The binder covers the N-terminal tail of a phosphopantetheine-binding protein from Actinomycetes, along with neighbouring helical surface that mixes acidic and hydrophobic side chains. It is an antibody Fv, numbered sequentially along each chain. All structures and outcomes here are computed, and none has been checked by experiment.

Target sequence: MLAPVHAITTELIVGLIQAQVPDLGAEIPLSGDTDLWAAGMDSLSSVAVIVAVEEECDVEFPDELLTREVFSSAASIAAAVRSLT

Starting design: VH: DVQLQESGPSLVKPSQTLSLTCSVTGDSSTESSWSWIRKFPGNRLEYMGFVDDGGSTFYNPSLKSRISITRDTSKNQYYLDLNSVTTEDTATYYCANDYDNYWGQGTLVTVSA VL: DIVLTQSPATLSVTPGNSVSLSCRASQSVRRLLHWYQQKSHESPRLLIKYASIRNSGIPSRFSGSGSGTDFTLSINSVETEDFGMYFCQQFKTDPATFGGGTKLEIK

Structure prediction before any mutation:
């Protein structure tokens, strides 16, 4: 991506998740479609991911987007972030 | 594979409009955005702006009153118009696919009386 | 505009040695920084995305690190094909901006 408006990608979100929860991708590399809950994300690590995404992308998730479904993959997180910008 | 090629005049007189074409070939089914970037003598790069597939644009504020970026989706072509040029607009001009970050080979435009 | 300051301006290295190139931003760009290589008479080539993600086809001797304001491009065991210009670019804040570049040359 060259322009700021296009910076929010699934690839960015995968990178943030790997940085915040390194154990999650240690055995099998994460992809945009990896089910994060099945891969081992829990309540505590999901908060770390939320904070990292909000800070990196300059967004604040409304309560209706703080759901297990939205945070089930890097792709769904990226889509939620793009809906706020 | 996507391929980009810039075309247009290599010499423009001061006060004229610089007009360049970016021709895109290859897979065009992917949603994208098309950027113009220029490199001045001395290796300084400047991001000029983009147009996306929906027709939305961004222009660098330093150029905002002088720049227009447009598209012809039927020809897969994207256009840069820079009005009222001076010798300081002498640069190599690149078009680029914004999402995939592929750049054309560049075209040198000299602004000289 | 966010200013990216690259250092050193010129870096002389013997092939086989390792080097690090610095890019510093005037304010935080978080991880929204790319690294490019440009050889003579060529267009820029994307090396590193989002500060640390190697682009497809880029040799593993290239790596990127950092976030916020301080970024590093590392080249382990420099090869003769690596000589040329290196630029960083931020894409956090409009307009996107580029650093002034580092020239990597043979010692």
């Amino acid at each position: 991506m060259l322009a700021p408006v296009h910076a929010i990608t699934t690839e960015l979100i995968v990178g943030l998740i790997q940085a915040q929860v390194p154990d999650l991708g240690a055995e099998i590399p994460l992809s945009g479609d990896t089910d994060l809950w099945a891969a081992g994300m829990d309540s505590l690590s999901s908060v770390a991911v939320i904070v990292a995404v909000e800070e990196e992308c300059d967004v604040e998730f409304p309560d209706e987007l703080l759901t297990r479904e939205v945070f089930s993959s890097a792709a769904s997180i990226a889509a939620a972030v793009r809906s706020l910008t | 594979d996507v391929q980009l090629q810039e075309s247009g005049p290599s010499l423009v007189k001061p006060s004229q409009t610089l007009s360049l074409t970016c021709s895109v070939t290859g897979d065009s089914s992917t949603e994208s955005s098309w950027s113009w970037i220029r490199k001045f003598p001395g290796n300084r790069l400047e991001y000029m702006g983009f147009v996306d597939d929906g027709g939305s644009t961004f222009y660098n504020p330093s150029l905002k009153s002088r720049i227009s970026i447009t598209r012809d989706t039927s020809k897969n072509q994207y256009y840069l118009d820079l009005n009222s040029v001076t010798t300081e607009d002498t640069a190599t001009y690149y078009c680029a696919n914004d999402y995939d970050n592929y750049w054309g080979q560049g075209t040198l435009v000299t602004v000289s009386a | 505009d966010i200013v990216l300051t690259q250092s050193p301006a010129t870096l002389s290295v013997t092939p086989g040695n390792s080097v690090s190139l610095s890019c510093r931003a005037s304010q935080s760009v978080r991880r929204l920084l790319h690294w490019y290589q440009q050889k003579s008479h060529e267009s820029p080539r994307l090396l590193i995305k989002y500060a640390s993600i190697r682009n497809s086809g880029i040799p593993s001797r290239f790596s990127g690190s950092g976030s916020g304001t301080d970024f590093t491009l590392s080249i382990n065991s420099v090869e003769t094909e690596d000589f040329g210009m290196y630029f960083c670019q931020q894409f956090k804040t409009d307009p996107a901006t580029f650093g002034g570049g580092t020239k990597l040359e043979i010692k």

The heavy chain meets the target's tail between M1 and H6. The light chain shares this tail and extends to target E11, L12, E55 and E56.

## Step 1: light-chain position 30

Light-chain R30K ranks better and becomes the parent sequence. Like arginine, this CDR-L1 lysine hydrogen-bonds to the backbone of target E55 and rests against E56. It also forms a salt bridge with target D58, the likely source of the gain.

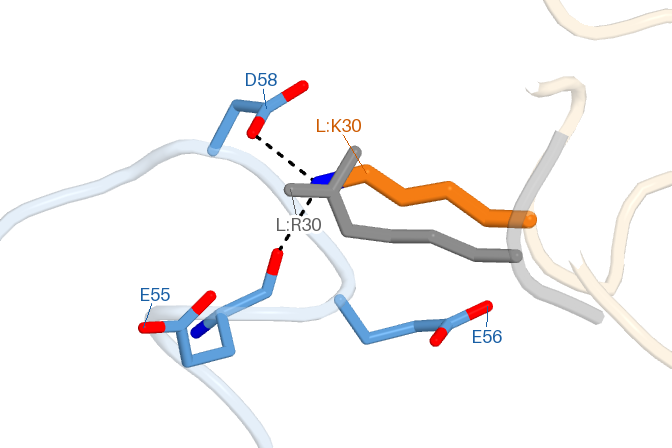
Light-chain R30K beside target E55, E56 and D58, with the old side chain gray, the new one orange and target residues blue. Each close-up shows one of several predicted models, with close polar atoms joined by dashes; the description keeps to bonds found in a majority of the models.

## Step 2: CDR-H1 and CDR-L3

Heavy-chain S33N with light-chain F91L/D94G ranks far worse. In the parent, S33 grazes target H6, F91 contacts target M1 and A7, and D94 lies against target P4. The variant has no reliable modelled placement, and no single edit can be blamed.

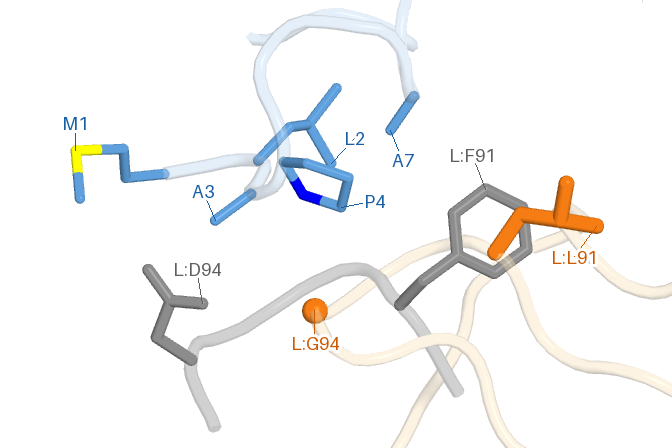
Light-chain F91L/D94G near target M1, P4 and A7.

## Step 3: light-chain position 91

Light-chain F91D is predicted to bind far more weakly, and its position on the target is uncertain. A charged aspartate is probably a poor substitute for a ring that covers the nonpolar side chains of target M1 and A7.

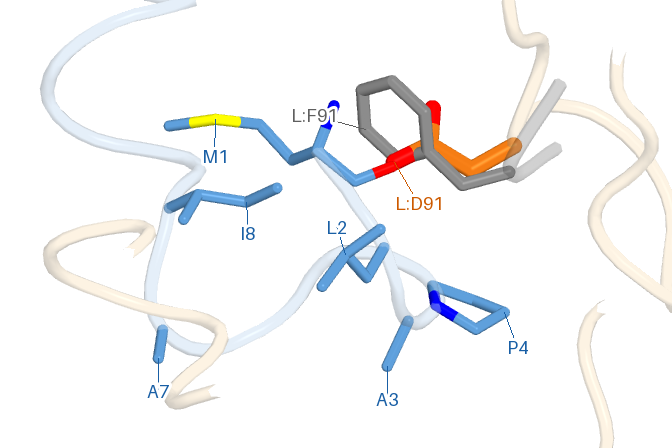
Light-chain F91D near target M1, L2 and A7.

## Step 4: light-chain position 53

With light-chain I53V, the design ranks much worse. The CDR-L2 isoleucine leans on target E11, and the shorter valine may weaken that contact. With no dependable complex to inspect, the size of the loss is unexplained.

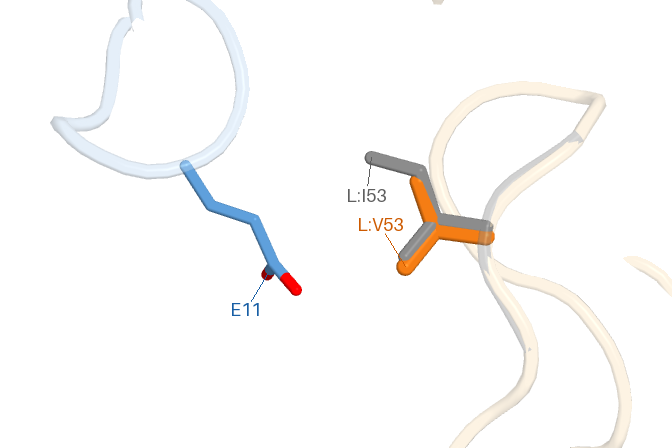
Light-chain I53V near target E11, overlaid on the parent's pose.

## Step 5: edits in both chains

Heavy-chain S33N/F50Q with light-chain Q89V ranks far worse and yields no trustworthy placement. Besides altering S33 near target H6, it removes the CDR-H2 ring lying over target A3 and V5, and the CDR-L3 side chain that hydrogen-bonds to the target L2 backbone. Either loss could matter.

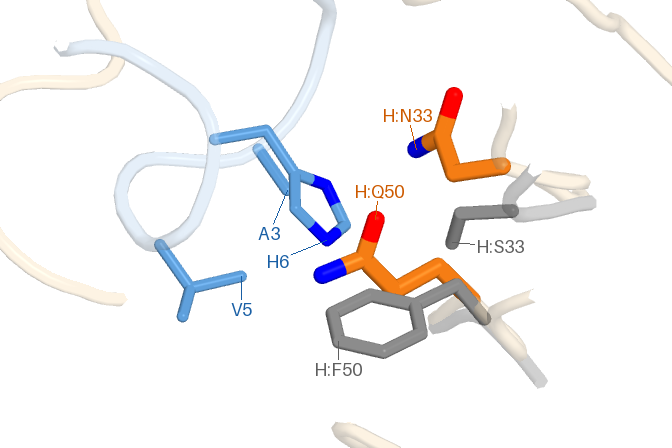
Heavy-chain S33N/F50Q near target A3, V5 and H6, overlaid on the parent's pose.

## Step 6: three light-chain loops

Light-chain R31H/R54L/F91I is predicted to bind much more tightly, and all three edits enter the parent sequence. H31 keeps arginine's packing and backbone hydrogen bond with target E56 and adds another hydrogen bond to it. I91 still contacts target M1 and A7 but now also reaches L2, suggesting that its branched shape suits the tail. Position 54 makes no lasting contact before or after. The edits arrive together, so the credit cannot be divided.

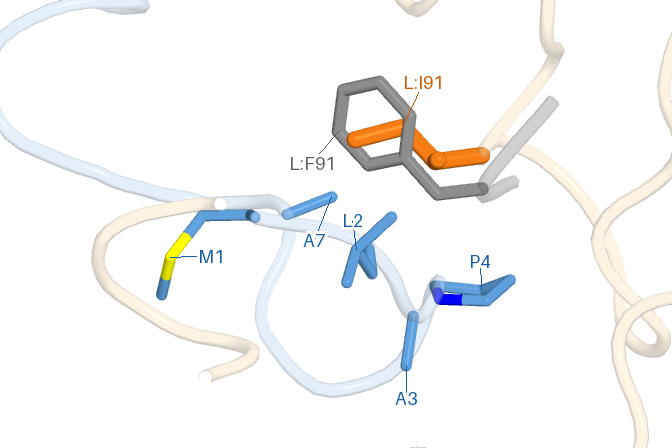
Light-chain F91I near target M1, L2 and A7.

## Step 7: light-chain position 32

Light-chain L32R ranks worse. Arginine retains leucine's contacts with target A7 and L12 and adds a salt bridge and a hydrogen bond to target E56, the latter to its backbone. Light-chain H31 and Y50 also gain packing. These contacts do not explain the decline, though partly burying a charge beside nonpolar residues may cost more than it returns.

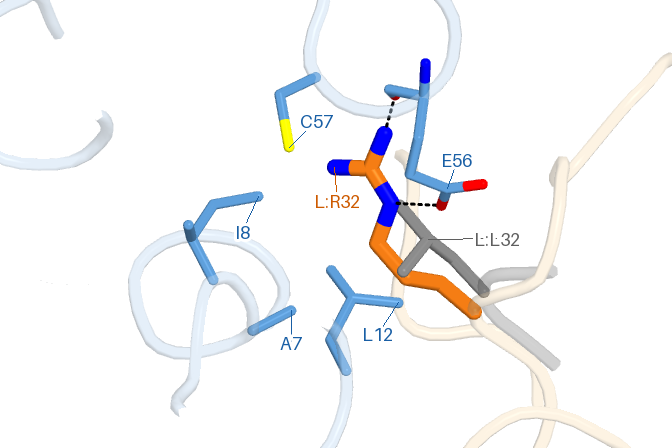
Light-chain L32R near target A7, L12 and E56.

## Step 8: CDR-H2, CDR-L1 and CDR-L2

Combining heavy-chain S56D with light-chain L32R/I53V also ranks worse. Heavy-chain position 56 has no stable target contact in either form. R32 bonds to target E56 but leaves A7 and L12, while V53 only brushes target E11, V14 and G15.

Despite new contacts elsewhere, light-chain Y50 and I91 lose their hold on target A7, and light-chain K92 loses its salt bridge to target D58. Those losses may outweigh the gains.

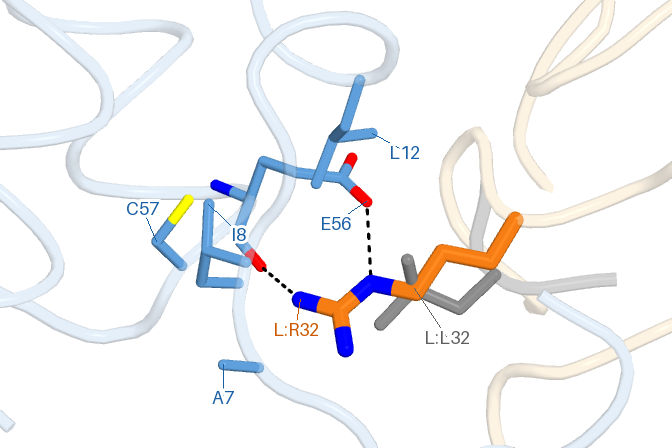
Light-chain L32R with target A7, L12 and E56.

## Step 9: light-chain position 96

Predicted binding is far weaker with light-chain A96V, which leaves the complex poorly defined. This CDR-L3 alanine sits just within reach of target L2 and P4. Valine may crowd the tail in the parent's arrangement.

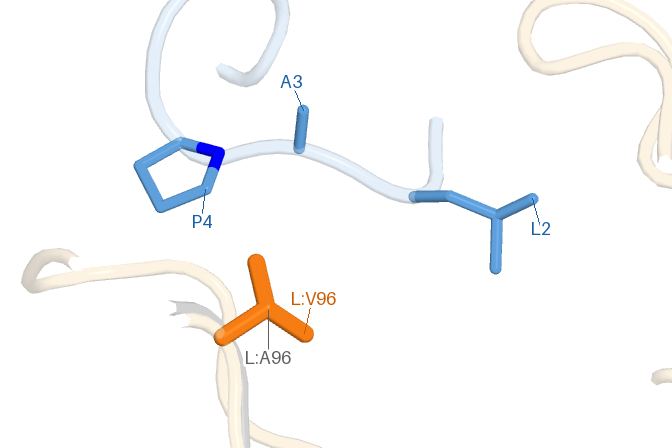
Light-chain A96V near target L2, A3 and P4, overlaid on the parent's pose.

## Step 10: CDR-L1 and CDR-L3

Light-chain L32R/T93E/A96V ranks worse than the parent. R32 again trades target A7 and L12 for E56, and E93, like threonine, only skims target P4. V96 fits against that proline here, but heavy-chain D98 loses a backbone hydrogen bond to target L2, and heavy-chain N101 and W103 no longer pack around it. A loosened grip on this leucine plausibly contributes.

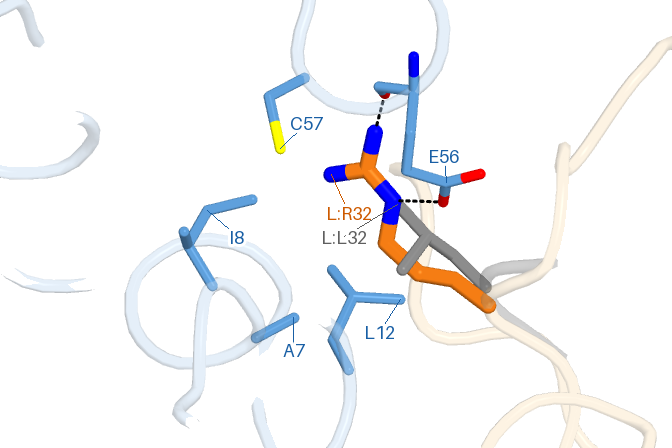
Light-chain L32R beside target A7, L12 and E56.

## Step 11: light-chain position 53 again

On the current parent, light-chain I53V ranks far worse, as it did in step 4. Isoleucine's contact with target E11 is again at stake, and no reliable placement emerges. The milder loss in step 8 suggests that valine's cost depends on the accompanying edits.

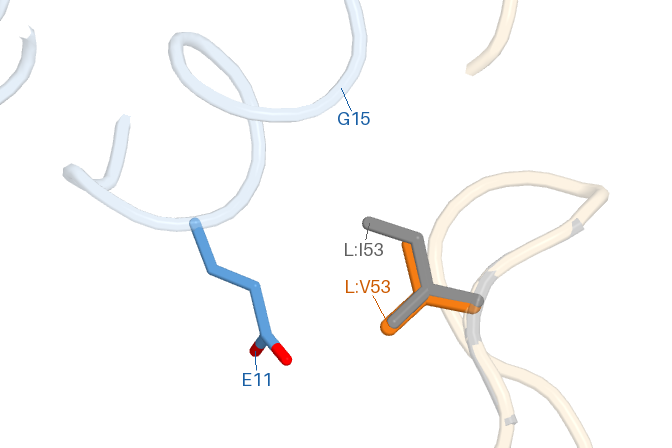
Light-chain I53V near target E11 and G15, overlaid on the parent's pose.

## Step 12: light-chain position 94

Light-chain D94L is predicted to bind much more weakly, with no convincing complex. The aspartate lies against target P4. Leucine might seem a natural partner for proline, so this contact does not account for the result.

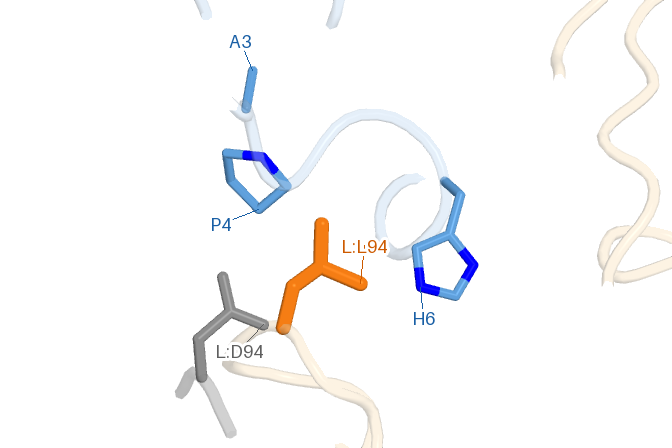
Light-chain D94L near target A3, P4 and H6.

## Step 13: light-chain position 50

The ranking is far worse for light-chain Y50R, whose placement is unresolved. In CDR-L2, the tyrosine hydrogen-bonds to target T9 and the A7 backbone while packing against target L12. A flexible, charged arginine probably cannot reproduce this pairing of a flat ring and a precisely placed hydroxyl.

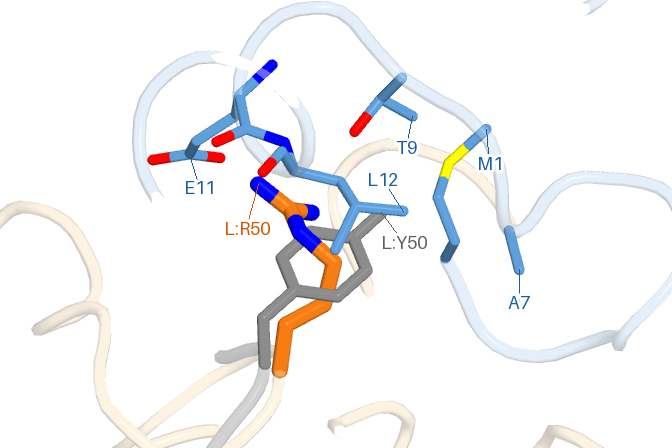
Light-chain Y50R near target A7, T9 and L12, overlaid on the parent's pose.

## Step 14: CDR-L2 and CDR-L3

Light-chain Y50F/K92V/A96V ranks far worse, and the binder shifts on the target. Lacking the hydroxyl, F50 loses both hydrogen bonds and lies against target M1, L12, G15 and L16. V92 gives up the salt bridge to target D58, and V96 presses on target P4.

Heavy-chain F50 also loses target V5 and H6, and heavy-chain D98 loses a backbone hydrogen bond to target L2. The new nonpolar contacts apparently fail to replace the polar anchors, though no edit is isolated.

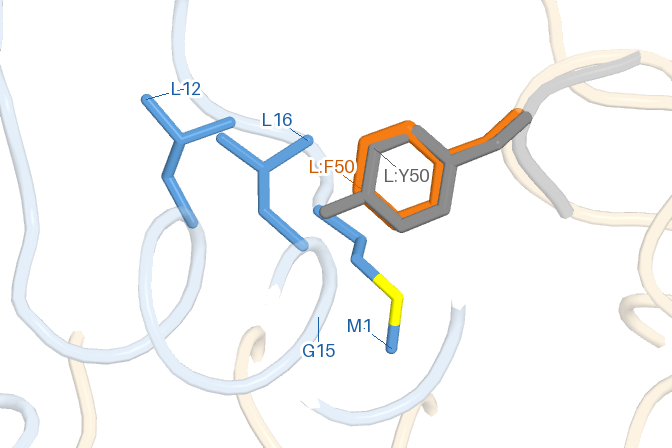
Light-chain Y50F near target M1, L12, G15 and L16, with the parent overlaid on the variant's pose.

## Step 15: light-chain positions 30, 91 and 93

Light-chain K30S/I91L/T93I is predicted to bind far more weakly and cannot be placed with confidence. Serine cannot make lysine's salt bridge to target D58, leucine changes the branching against target M1, L2 and A7, and position 93 is a marginal neighbour of target P4. Both variants carrying light-chain L91 fare badly, but each has other edits.

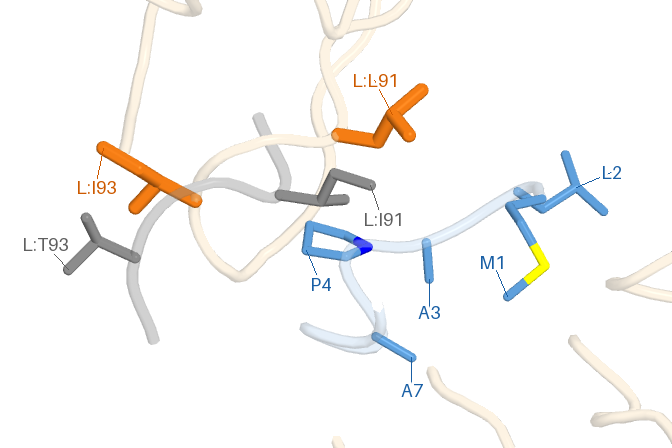
Light-chain I91L/T93I near target M1, L2, P4 and A7.

## Step 16: heavy-chain position 96

Heavy-chain A96Y ranks much worse, leaving no credible complex. This alanine at the base of CDR-H3 only just meets target L2. A tyrosine ring probably takes up room that the leucine needs.

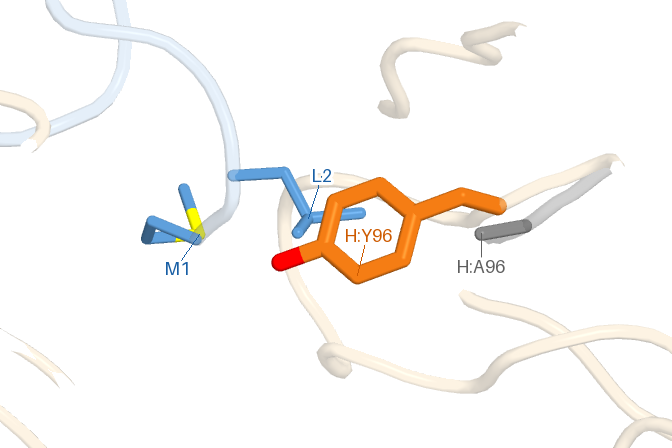
Heavy-chain A96Y near target M1 and L2, overlaid on the parent's pose.

## Step 17: heavy-chain position 35

Heavy-chain S35L also ranks far worse. Where the CDR-H1 serine hardly reaches target L2, leucine packs against it, as does light-chain Y36. However, heavy-chain D98 loses its packing with target L2, heavy-chain Y99 with target H6, and light-chain L32 with target A7. The extra bulk seems to unseat the tail.

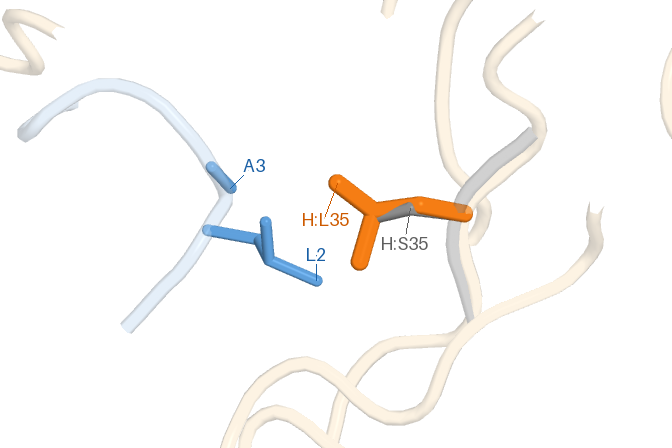
Heavy-chain S35L near target L2 and A3, with the parent overlaid on the variant's pose.

## Step 18: light-chain position 31

With light-chain H31F, predicted binding is much weaker. Phenylalanine preserves the packing and backbone hydrogen bond with target E56, but its nonpolar ring cannot make histidine's additional hydrogen bond. This suggests that the polar ring matters beside the glutamate.

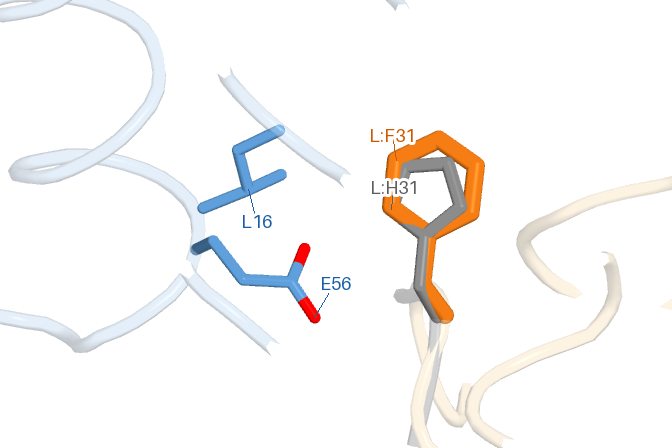
Light-chain H31F near target L16 and E56.

## What the target wants

The best design is the parent sequence from step 6, carrying light-chain R30K/R31H/R54L/F91I. It ranks far better than the start, and its predicted interface is moderately confident.

Final design: VH: DVQLQESGPSLVKPSQTLSLTCSVTGDSSTESSWSWIRKFPGNRLEYMGFVDDGGSTFYNPSLKSRISITRDTSKNQYYLDLNSVTTEDTATYYCANDYDNYWGQGTLVTVSA VL: DIVLTQSPATLSVTPGNSVSLSCRASQSVKHLLHWYQQKSHESPRLLIKYASILNSGIPSRFSGSGSGTDFTLSINSVETEDFGMYFCQQIKTDPATFGGGTKLEIK

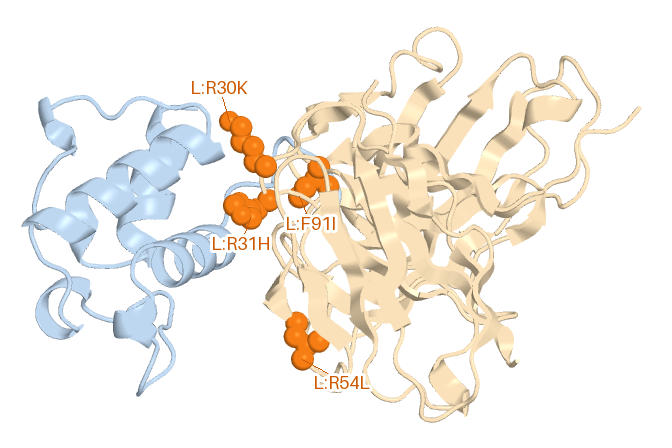
The final complex, with the target pale blue, the binder pale orange and side chains changed from the start as orange spheres.

The predictions favor a snug cradle for the target's tail. Heavy-chain D98 hydrogen-bonds along target M1 to A3, aided by light-chain H34 and Q89. Heavy-chain Y47, N101 and W103 surround target L2, and heavy-chain F50 covers target A3, V5 and H6. Light-chain 91 suits a hydrophobic side chain, with isoleucine in the best design.

Beside the target's first helix, they favor light-chain L32 for nonpolar packing, Y50 for its ring and hydroxyl, and I53 next to the salt bridge from light-chain K49 to target E11. The acidic patch at target E55, E56 and D58 suits lysines at light-chain 30 and 92 and a hydrogen-bonding histidine at 31.

They disfavor added bulk around target L2 and P4, at heavy-chain 35 and 96 and light-chain 94 and 96. They also argue against aspartate at light-chain 91 and arginine at light-chain 32 or 50, where charge would replace nonpolar packing.